A binding site that mixes charged and oily side chains poses a chemical problem. Covering the oily ones releases water, but any charged group covered along with them loses its own water and needs a new partner. The site here, a stretch of helices and loops on a VapC family toxin from Rhizobium (a type II toxin-antitoxin system), has just this mixture, and the binder was a nanobody. All structures and outcomes below came from computer prediction, and real binding may differ.

Target sequence: MRVIDSSVWIEILADGPCAGRLLEDVPAPQEIAMPSIIELELAKWIAREADSATLRKFLAFSSQCISAPLDTKRALMAAEVHRDLKLATADAIVYAAALEFEAELVTCDRHFESLPQVLYIPNK

Starting nanobody: EVQLVESGGGQVETGGSLRLSCQASGSGVNSYMMAWFRQRPGKEREFVATITSSGTYTTYGSSVKGRFTISRDNAKSTVYLQMNSLKPEDTAVYYCYAFHGTEQSWGQGTQVTVSS

Structure prediction before any mutation:
């Protein structure tokens, strides 16, 4: 089980220099928990940097993933994670989802580098 | 800097129980998230359980969920792992781990051996 962070998705979708390397750590969709905050972040990025065809492809892929919406229980856990780990609110929601789903978080964001259950892959 | 000392490891029969303790010391220890990890023979270190600084929220690895309970007593700066219904596959070195912001510390580990 993995959670794939927005920083990884953006590098892949932009066909950036690290996209091929990052794809090696993206499992089949049935092994991905997809937090709704990541869907929000990607929808915003795709609307600005890509097109409706790309959005449809991503949503078709995301629909095969395990849904991780921000419900009350997860929101309250994320608030405590935010305080304890000094993560920004979006990052705290993502990390709380990874913990709850017993998932490894795959990310290019250094803010997660030292945390348990994180696979940090630098994209520079 | 936070220092962690585990205790309570030992040998127990299948189906038995053990309680591990982790004594935390240092500035601000009650603001740390705490976790237990284990390293089984020939395996990499794996996540067991975590608890938020308040003790309100806990998360468990799938192999221990329903059998193990993490708790903390902030008055004593101590984190516990109650291990029930122990199996031979629970045999491992158990490590306490503390993290707050970018700061992190590991304990030295305590051996748990579950005999059949």
């Amino acid at each position: 089980m993995r959670v794939i962070d927005s920083s990884v998705w953006i590098e892949i979708l932009a066909d950036g220099p690290c996209a091929g390397r990052l794809l090696e750590d993206v499992p089949a969709p049935q092994e991905i928990a997809m937090p709704s905050i990541i869907e929000l972040e990607l929808a915003k990025w795709i609307a600005r940097e890509a097109d409706s065809a790309t959005l449809r492809k991503f949503l078709a892929f995301s629909s095969q993933c395990i849904s991780a919406p921000l419900d009350t229980k997860r929101a309250l856990m994320a608030a405590e994670v935010h305080r304890d780990l000094k993560l920004a609110t979006a990052d705290a929601i993502v990390y709380a989802a990874a913990l709850e789903f017993e998932a490894e978080l795959v990310t290019c964001d250094r803010h997660f580098e030292s945390l348990p259950q994180v696979l940090y892959i630098p994209n520079k | 800097e936070v220092q962690l000392v585990e205790s309570g490891g030992g040998q127990v029969e299948t189906g038995g129980s053990l309680r591990l303790s982790c004594q935390a010391s240092g500035s601000g220890v009650n603001s740390y998230m705490m976790a237990w990890f284990r390293q089984r023979p020939g395996k990499e270190r794996e996540f067991v359980a975590t608890i938020t600084s308040s003790g309100t929220y806990t998360t468990y690895g799938s192999s221990v969920k329903g059998r193990f309970t993490i708790s903390r007593d902030n008055a004593k700066s101590t984190v516990y792992l109650q291990m029930n219904s122990l199996k031979p596959e629970d045999t491992a070195v158990y490590y306490c781990y503390a993290f707050h912001g970018t700061e992190q510390s590991w304990g030295q580990g305590t051996q748990v051996t579950v005999s059949s």

Residues are numbered sequentially along each chain, without an antibody numbering scheme. Each swap was made in the nanobody, on the best design so far, and judged against it.

## Design 1: G101->A

The first swap, G101->A in CDR3, made no real predicted difference. Glycine had formed a backbone-to-backbone hydrogen bond with the target's D84. Alanine rested against the target's K86 instead, while the binder's H100 lost its hold on both residues. With other contacts appearing elsewhere, the trade seems to have been even, and glycine stayed.

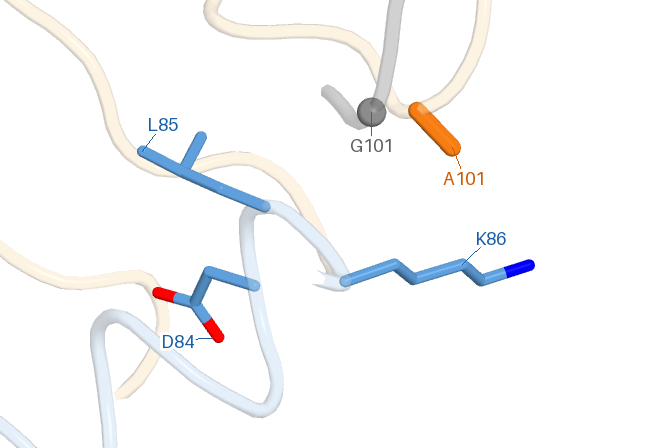
G101->A near the target's D84, L85 and K86, with the old side chain in gray, the new one in orange and target residues in blue. Only one of the repeated predictions is pictured each time, with dashes for its possible hydrogen bonds; the text goes by what most predictions agree on, which may be fewer bonds.

## Design 2: Y97->P

Y97->P, at the base of CDR3, brought a predicted gain. Tyrosine had hydrogen-bonded to the backbone of the target's S114 and leaned on P116, whereas proline made no lasting contact. However, the binder's F47 and T50 now reached P116, and its S53 gained a backbone hydrogen bond to the target's E80. Removing the bulky ring may have let the surrounding surface settle closer. This became the best design so far.

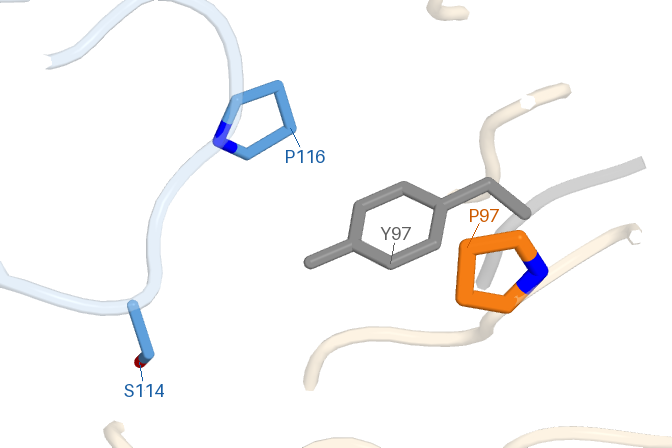
Y97->P beside the target's S114 and P116.

## Design 3: S54->H

In CDR2, S54->H caused a large predicted loss. Serine had held the target's E80 through both backbone and side chain. Histidine lay against E80 and bonded to the target's R83 instead, and the binder's S53 lost its backbone bond to E80. Although the binder's T56 picked up that carboxylate, the ring probably disrupted a close-fitting set of hydrogen bonds. Serine was kept.

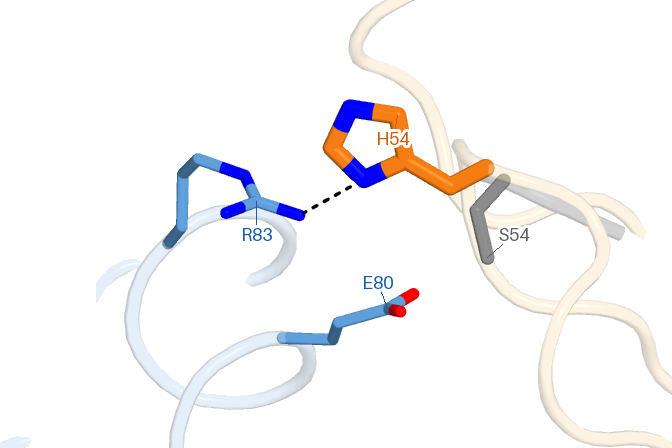
S54->H with the target's E80 and R83.

## Design 4: S53->T

Next door, S53->T also produced a large predicted loss. Threonine preserved the backbone bond to the target's E80 and the side-chain bond to D84, but lost serine's backbone bond to D84 and pressed against that residue. Farther off, the binder's T59 let go of the target's L99 backbone. One extra methyl group may have been enough to shift the loop, and the swap was dropped.

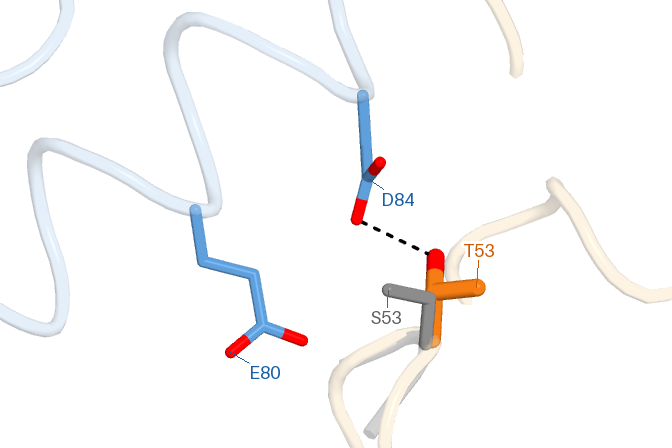
S53->T with the target's E80 and D84.

## Design 5: F99->V

A predicted loss followed F99->V in CDR3. Phenylalanine had rested on the target's P116. Valine touched both P116 and L85, and the binder's Q104 reached the target's S114, so the contacts alone do not explain the result. A flat aromatic face may cover proline better than a short, branched side chain can. Phenylalanine remained.

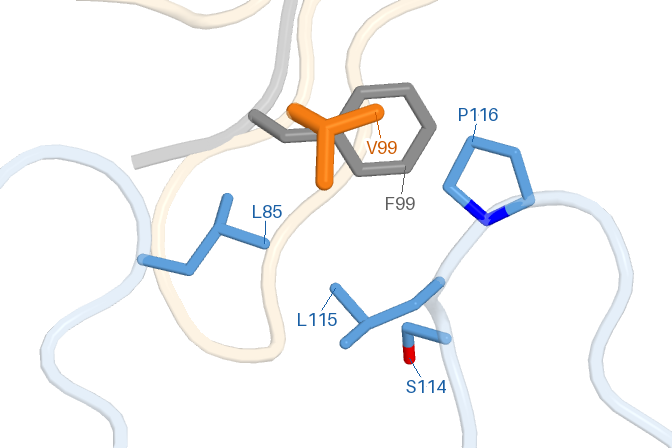
F99->V among the target's L85, S114, L115 and P116.

## Design 6: Y57->K

Y57->K, in CDR2, led to a predicted loss. Tyrosine had lain across the target's M77 and E80. Lysine kept M77 and reached toward the target's L99 and E100, but formed no salt bridge. Meanwhile the binder's T52 lost E80, although S53 gained a bond to it. A flexible, charged chain was probably a poorer cover for methionine than the ring, and it was not kept.

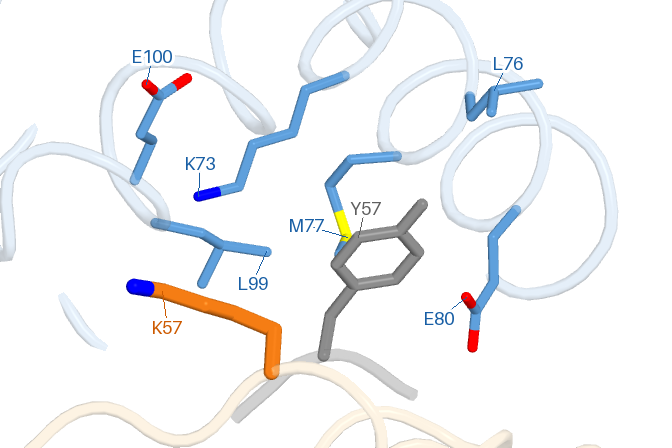
Y57->K near the target's K73, L76, M77, E80, L99 and E100.

## Design 7: Y57->D

With Y57->D, the predicted loss was large. The model could no longer place the nanobody with confidence, so there were no new contacts to read. Aspartate would plausibly take the cover off the target's M77 while bringing a negative charge close to E80. Tyrosine stayed.

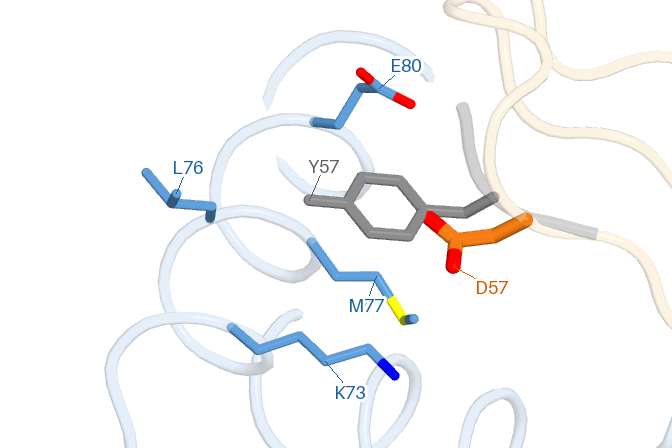
Y57->D shown with the target's K73, L76, M77 and E80.

## Design 8: T59->S

At the end of CDR2, T59->S gave a predicted gain. Like threonine, serine touched the target's L99 and hydrogen-bonded to its backbone. It gave up contact with the target's E102 and added a bond to Q117, while the binder's Q104 found the target's S114. Shedding the methyl may have freed the hydroxyl to serve both partners. The best design so far now carried P97 and S59.

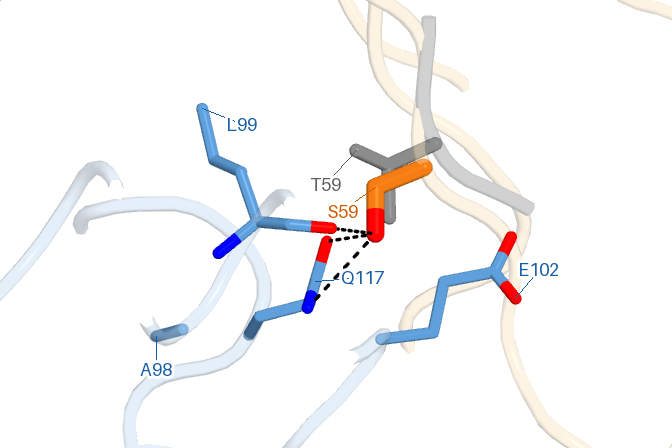
T59->S beside the target's A98, L99, E102 and Q117.

## Design 9: Q104->R

Q104->R in CDR3 yielded a further predicted gain. Glutamine had hydrogen-bonded to the target's S114. Arginine lay along S114 and L115 and bonded to the backbone of E113, which suggests that its reach and hydrogen-bond donors suited this loop, even without a salt bridge. The binder's S53 also gained bonds to the target's E80 and R83, while losing its backbone bond to D84. R104 was carried forward.

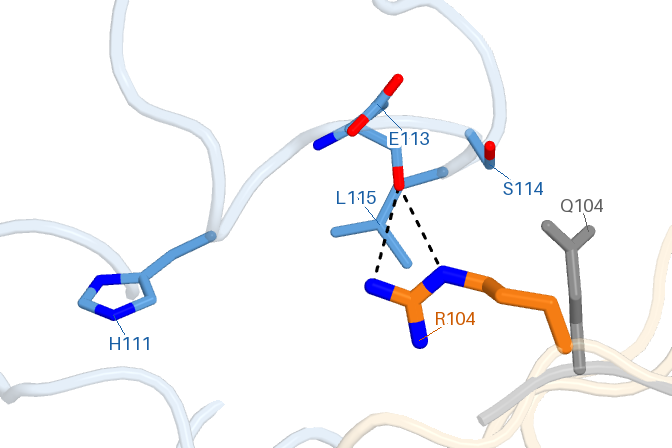
Q104->R along the target's H111, E113, S114 and L115.

## Design 10: S54->T

The prediction was essentially unchanged by S54->T in CDR2. Threonine kept both of serine's hydrogen bonds to the target's E80 and added some packing, though the neighbouring S53 traded its E80 bonds for one to D84. Unlike histidine, threonine retains a short hydroxyl, which probably explains why it was tolerated. With no advantage to the swap, serine stayed.

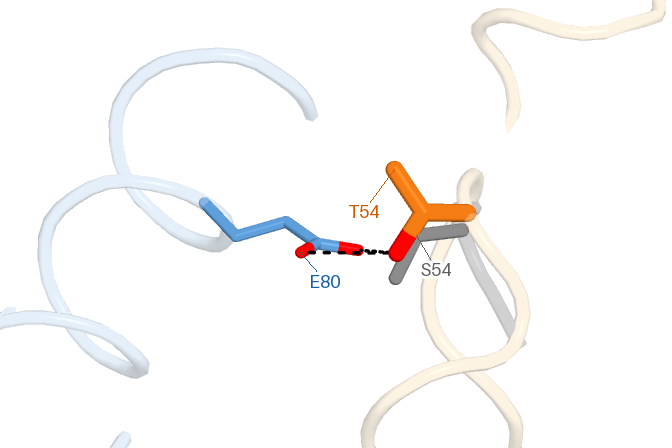
S54->T next to the target's E80.

## Design 11: T50->K

At the start of CDR2, T50->K resulted in a large predicted loss. Threonine had sat against the target's P116, and with lysine no reliable arrangement of the complex emerged. A long, charged side chain may have found neither room nor a partner between the target's P116 and L99. The swap was set aside.

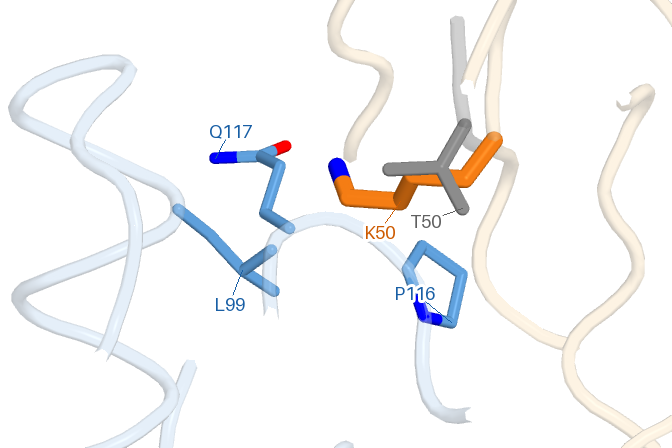
T50->K shown with the target's L99, P116 and Q117.

## Design 12: S59->D

Back at the other end of CDR2, S59->D carried a large predicted loss. Serine's bonds to the target's Q117 and L99 backbone gave way to a complex too uncertain to interpret. Aspartate cannot normally donate a hydrogen bond to a backbone carbonyl, and the target's nearby E102 might repel it. Serine was retained.

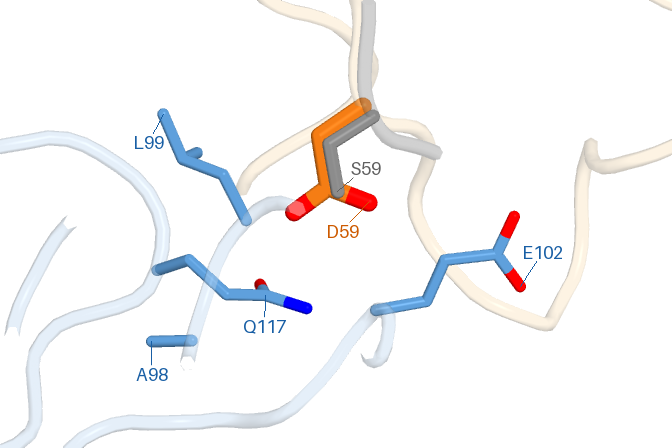
S59->D shown with the target's A98, L99, E102 and Q117.

## Design 13: F99->L

F99->L in CDR3 came out as a predicted loss. Phenylalanine by now covered the target's L115 and P116, whereas leucine reached only P116, and the binder's T50 slipped off that proline. Together with the valine result, this suggests that a smaller oily group could not substitute for the broad ring. Phenylalanine stayed.

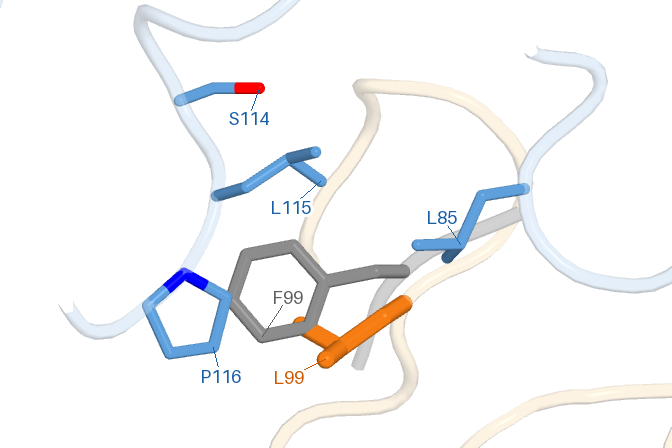
F99->L among the target's L85, S114, L115 and P116.

## Design 14: S59->L

The swap S59->L in CDR2 meant a large predicted loss. Leucine touched the target's L99, E102 and Q117, but could make neither of serine's hydrogen bonds. The binder's adjacent Y60 also lost its backbone bond to E102. Across the four residues seen here, a hydroxyl with little bulk seemed to fit best, and serine remained.

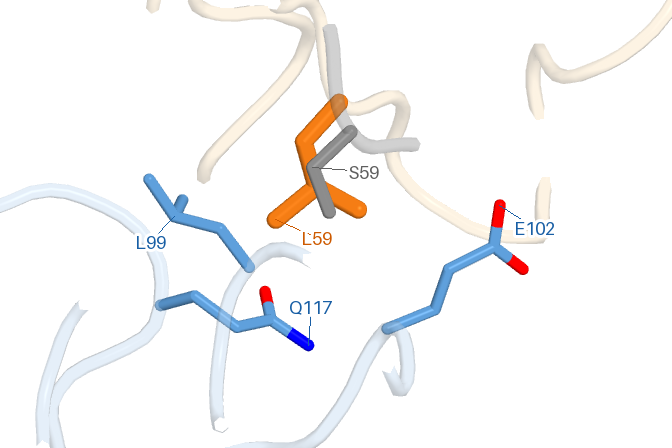
S59->L beside the target's L99, E102 and Q117.

## Design 15: T50->W

For T50->W in CDR2, the result was a large predicted loss. Tryptophan kept threonine's contact with the target's P116 and added L99, but the binder's M33, in CDR1, came away from the target's Y95 and L99. The big ring apparently displaced a neighbour that already covered this oily patch, and it was discarded.

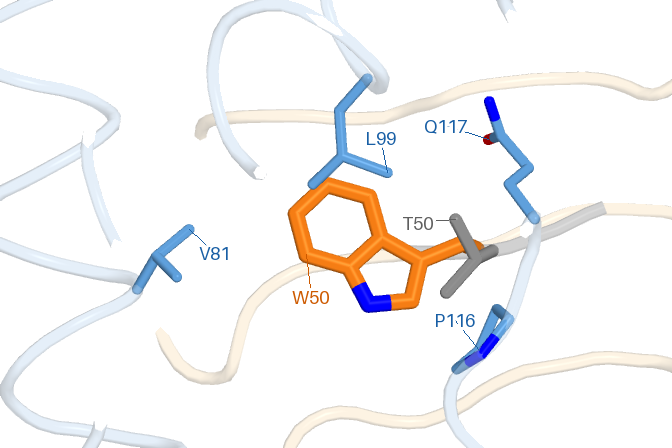
T50->W among the target's V81, L99, P116 and Q117.

## Design 16: T50->A

T50->A left the prediction about level. Alanine touched the target's P116 just as threonine had, and no other contact changed. The hydroxyl therefore seemed dispensable, with small size being what this position needed. Threonine was left in place.

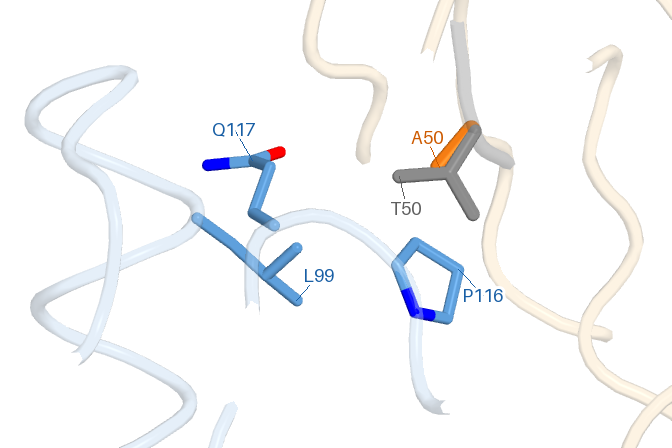
T50->A near the target's L99, P116 and Q117.

## Design 17: T52->Y

A large predicted loss came with T52->Y in CDR2. Threonine had hydrogen-bonded to the target's E80. Tyrosine spread over the target's M77, E80, V81 and L99 without that bond, and the binder's S53 and S54 lost bonds to E80 too. The ring probably covered the carboxylate while pushing its partners away, so threonine stayed.

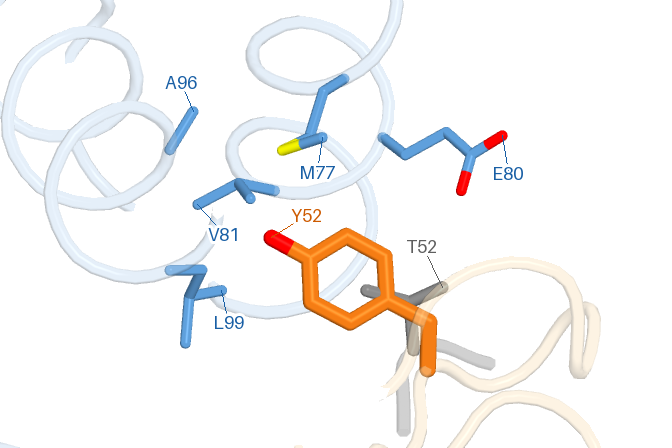
T52->Y among the target's M77, E80, V81, A96 and L99.

## Design 18: T50->F

T50->F in CDR2 incurred a large predicted loss. Like tryptophan, phenylalanine added the target's L99 to the existing P116 contact. The binder's M33 again left the target's Y95 and L99, this time for E80 and V81. Crowding was the likely cause, and the swap was not adopted.

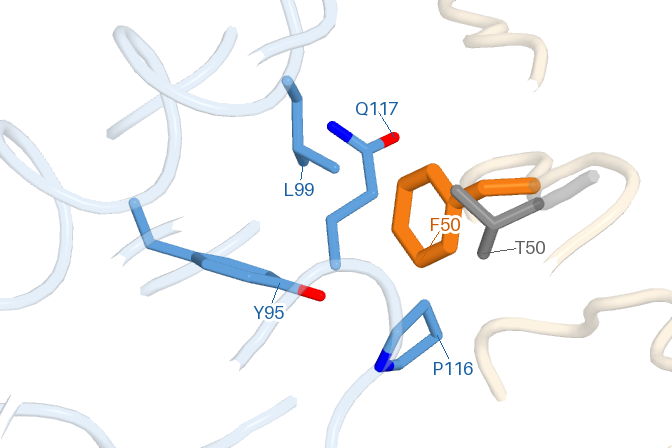
T50->F among the target's Y95, L99, P116 and Q117.

## Design 19: Y57->F

Y57->F in CDR2 registered neither a predicted gain nor a loss. Tyrosine at this stage touched only the target's M77, and phenylalanine kept that contact while adding K73 and L76. Set beside lysine and aspartate, this suggests that the ring mattered and its hydroxyl did not. Tyrosine was retained.

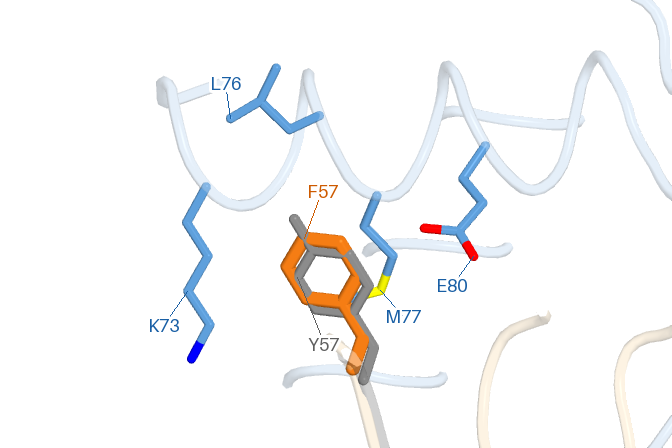
Y57->F near the target's K73, L76, M77 and E80.

## What the target wants

The best design overall combined Y97->P, T59->S and Q104->R. It showed a large predicted gain over the starting nanobody, with a confidently modelled interface.

Final nanobody: EVQLVESGGGQVETGGSLRLSCQASGSGVNSYMMAWFRQRPGKEREFVATITSSGTYTSYGSSVKGRFTISRDNAKSTVYLQMNSLKPEDTAVYYCPAFHGTERSWGQGTQVTVSS

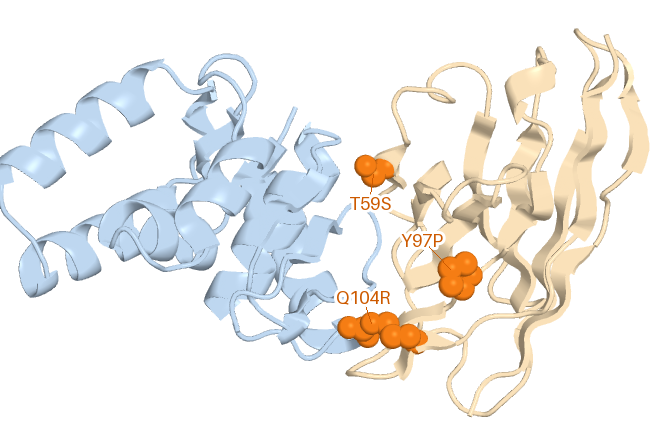
The whole final complex, with the target in pale blue, the binder in pale orange and the side chains that differ from the start as orange spheres.

Around the target's E80, R83 and D84, the predictions favor short hydroxyl side chains in CDR2: threonine at binder position 52, serine at 53, and serine or threonine at 54. They also favor serine at binder position 59, linking the target's L99 backbone and Q117.

On the oily surfaces, they favor an aromatic ring at binder position 57 over the target's M77, and phenylalanine at binder position 99 over L115 and P116. Binder position 50 is best kept small, apparently leaving M33 room to cover the target's L85, Y95 and L99. In CDR3, proline was preferred to tyrosine at 97, and arginine to glutamine at 104, where it followed the target's loop from E113 to L115.

The changes to avoid, by these predictions, are rings at binder positions 50, 52 and 54, a branch at 53, leucine at 59, smaller aliphatic groups at 99, and the charges tried at 50, 57 and 59. Touching more of the target was repeatedly no help when it cost hydrogen bonds or displaced a well-placed neighbour.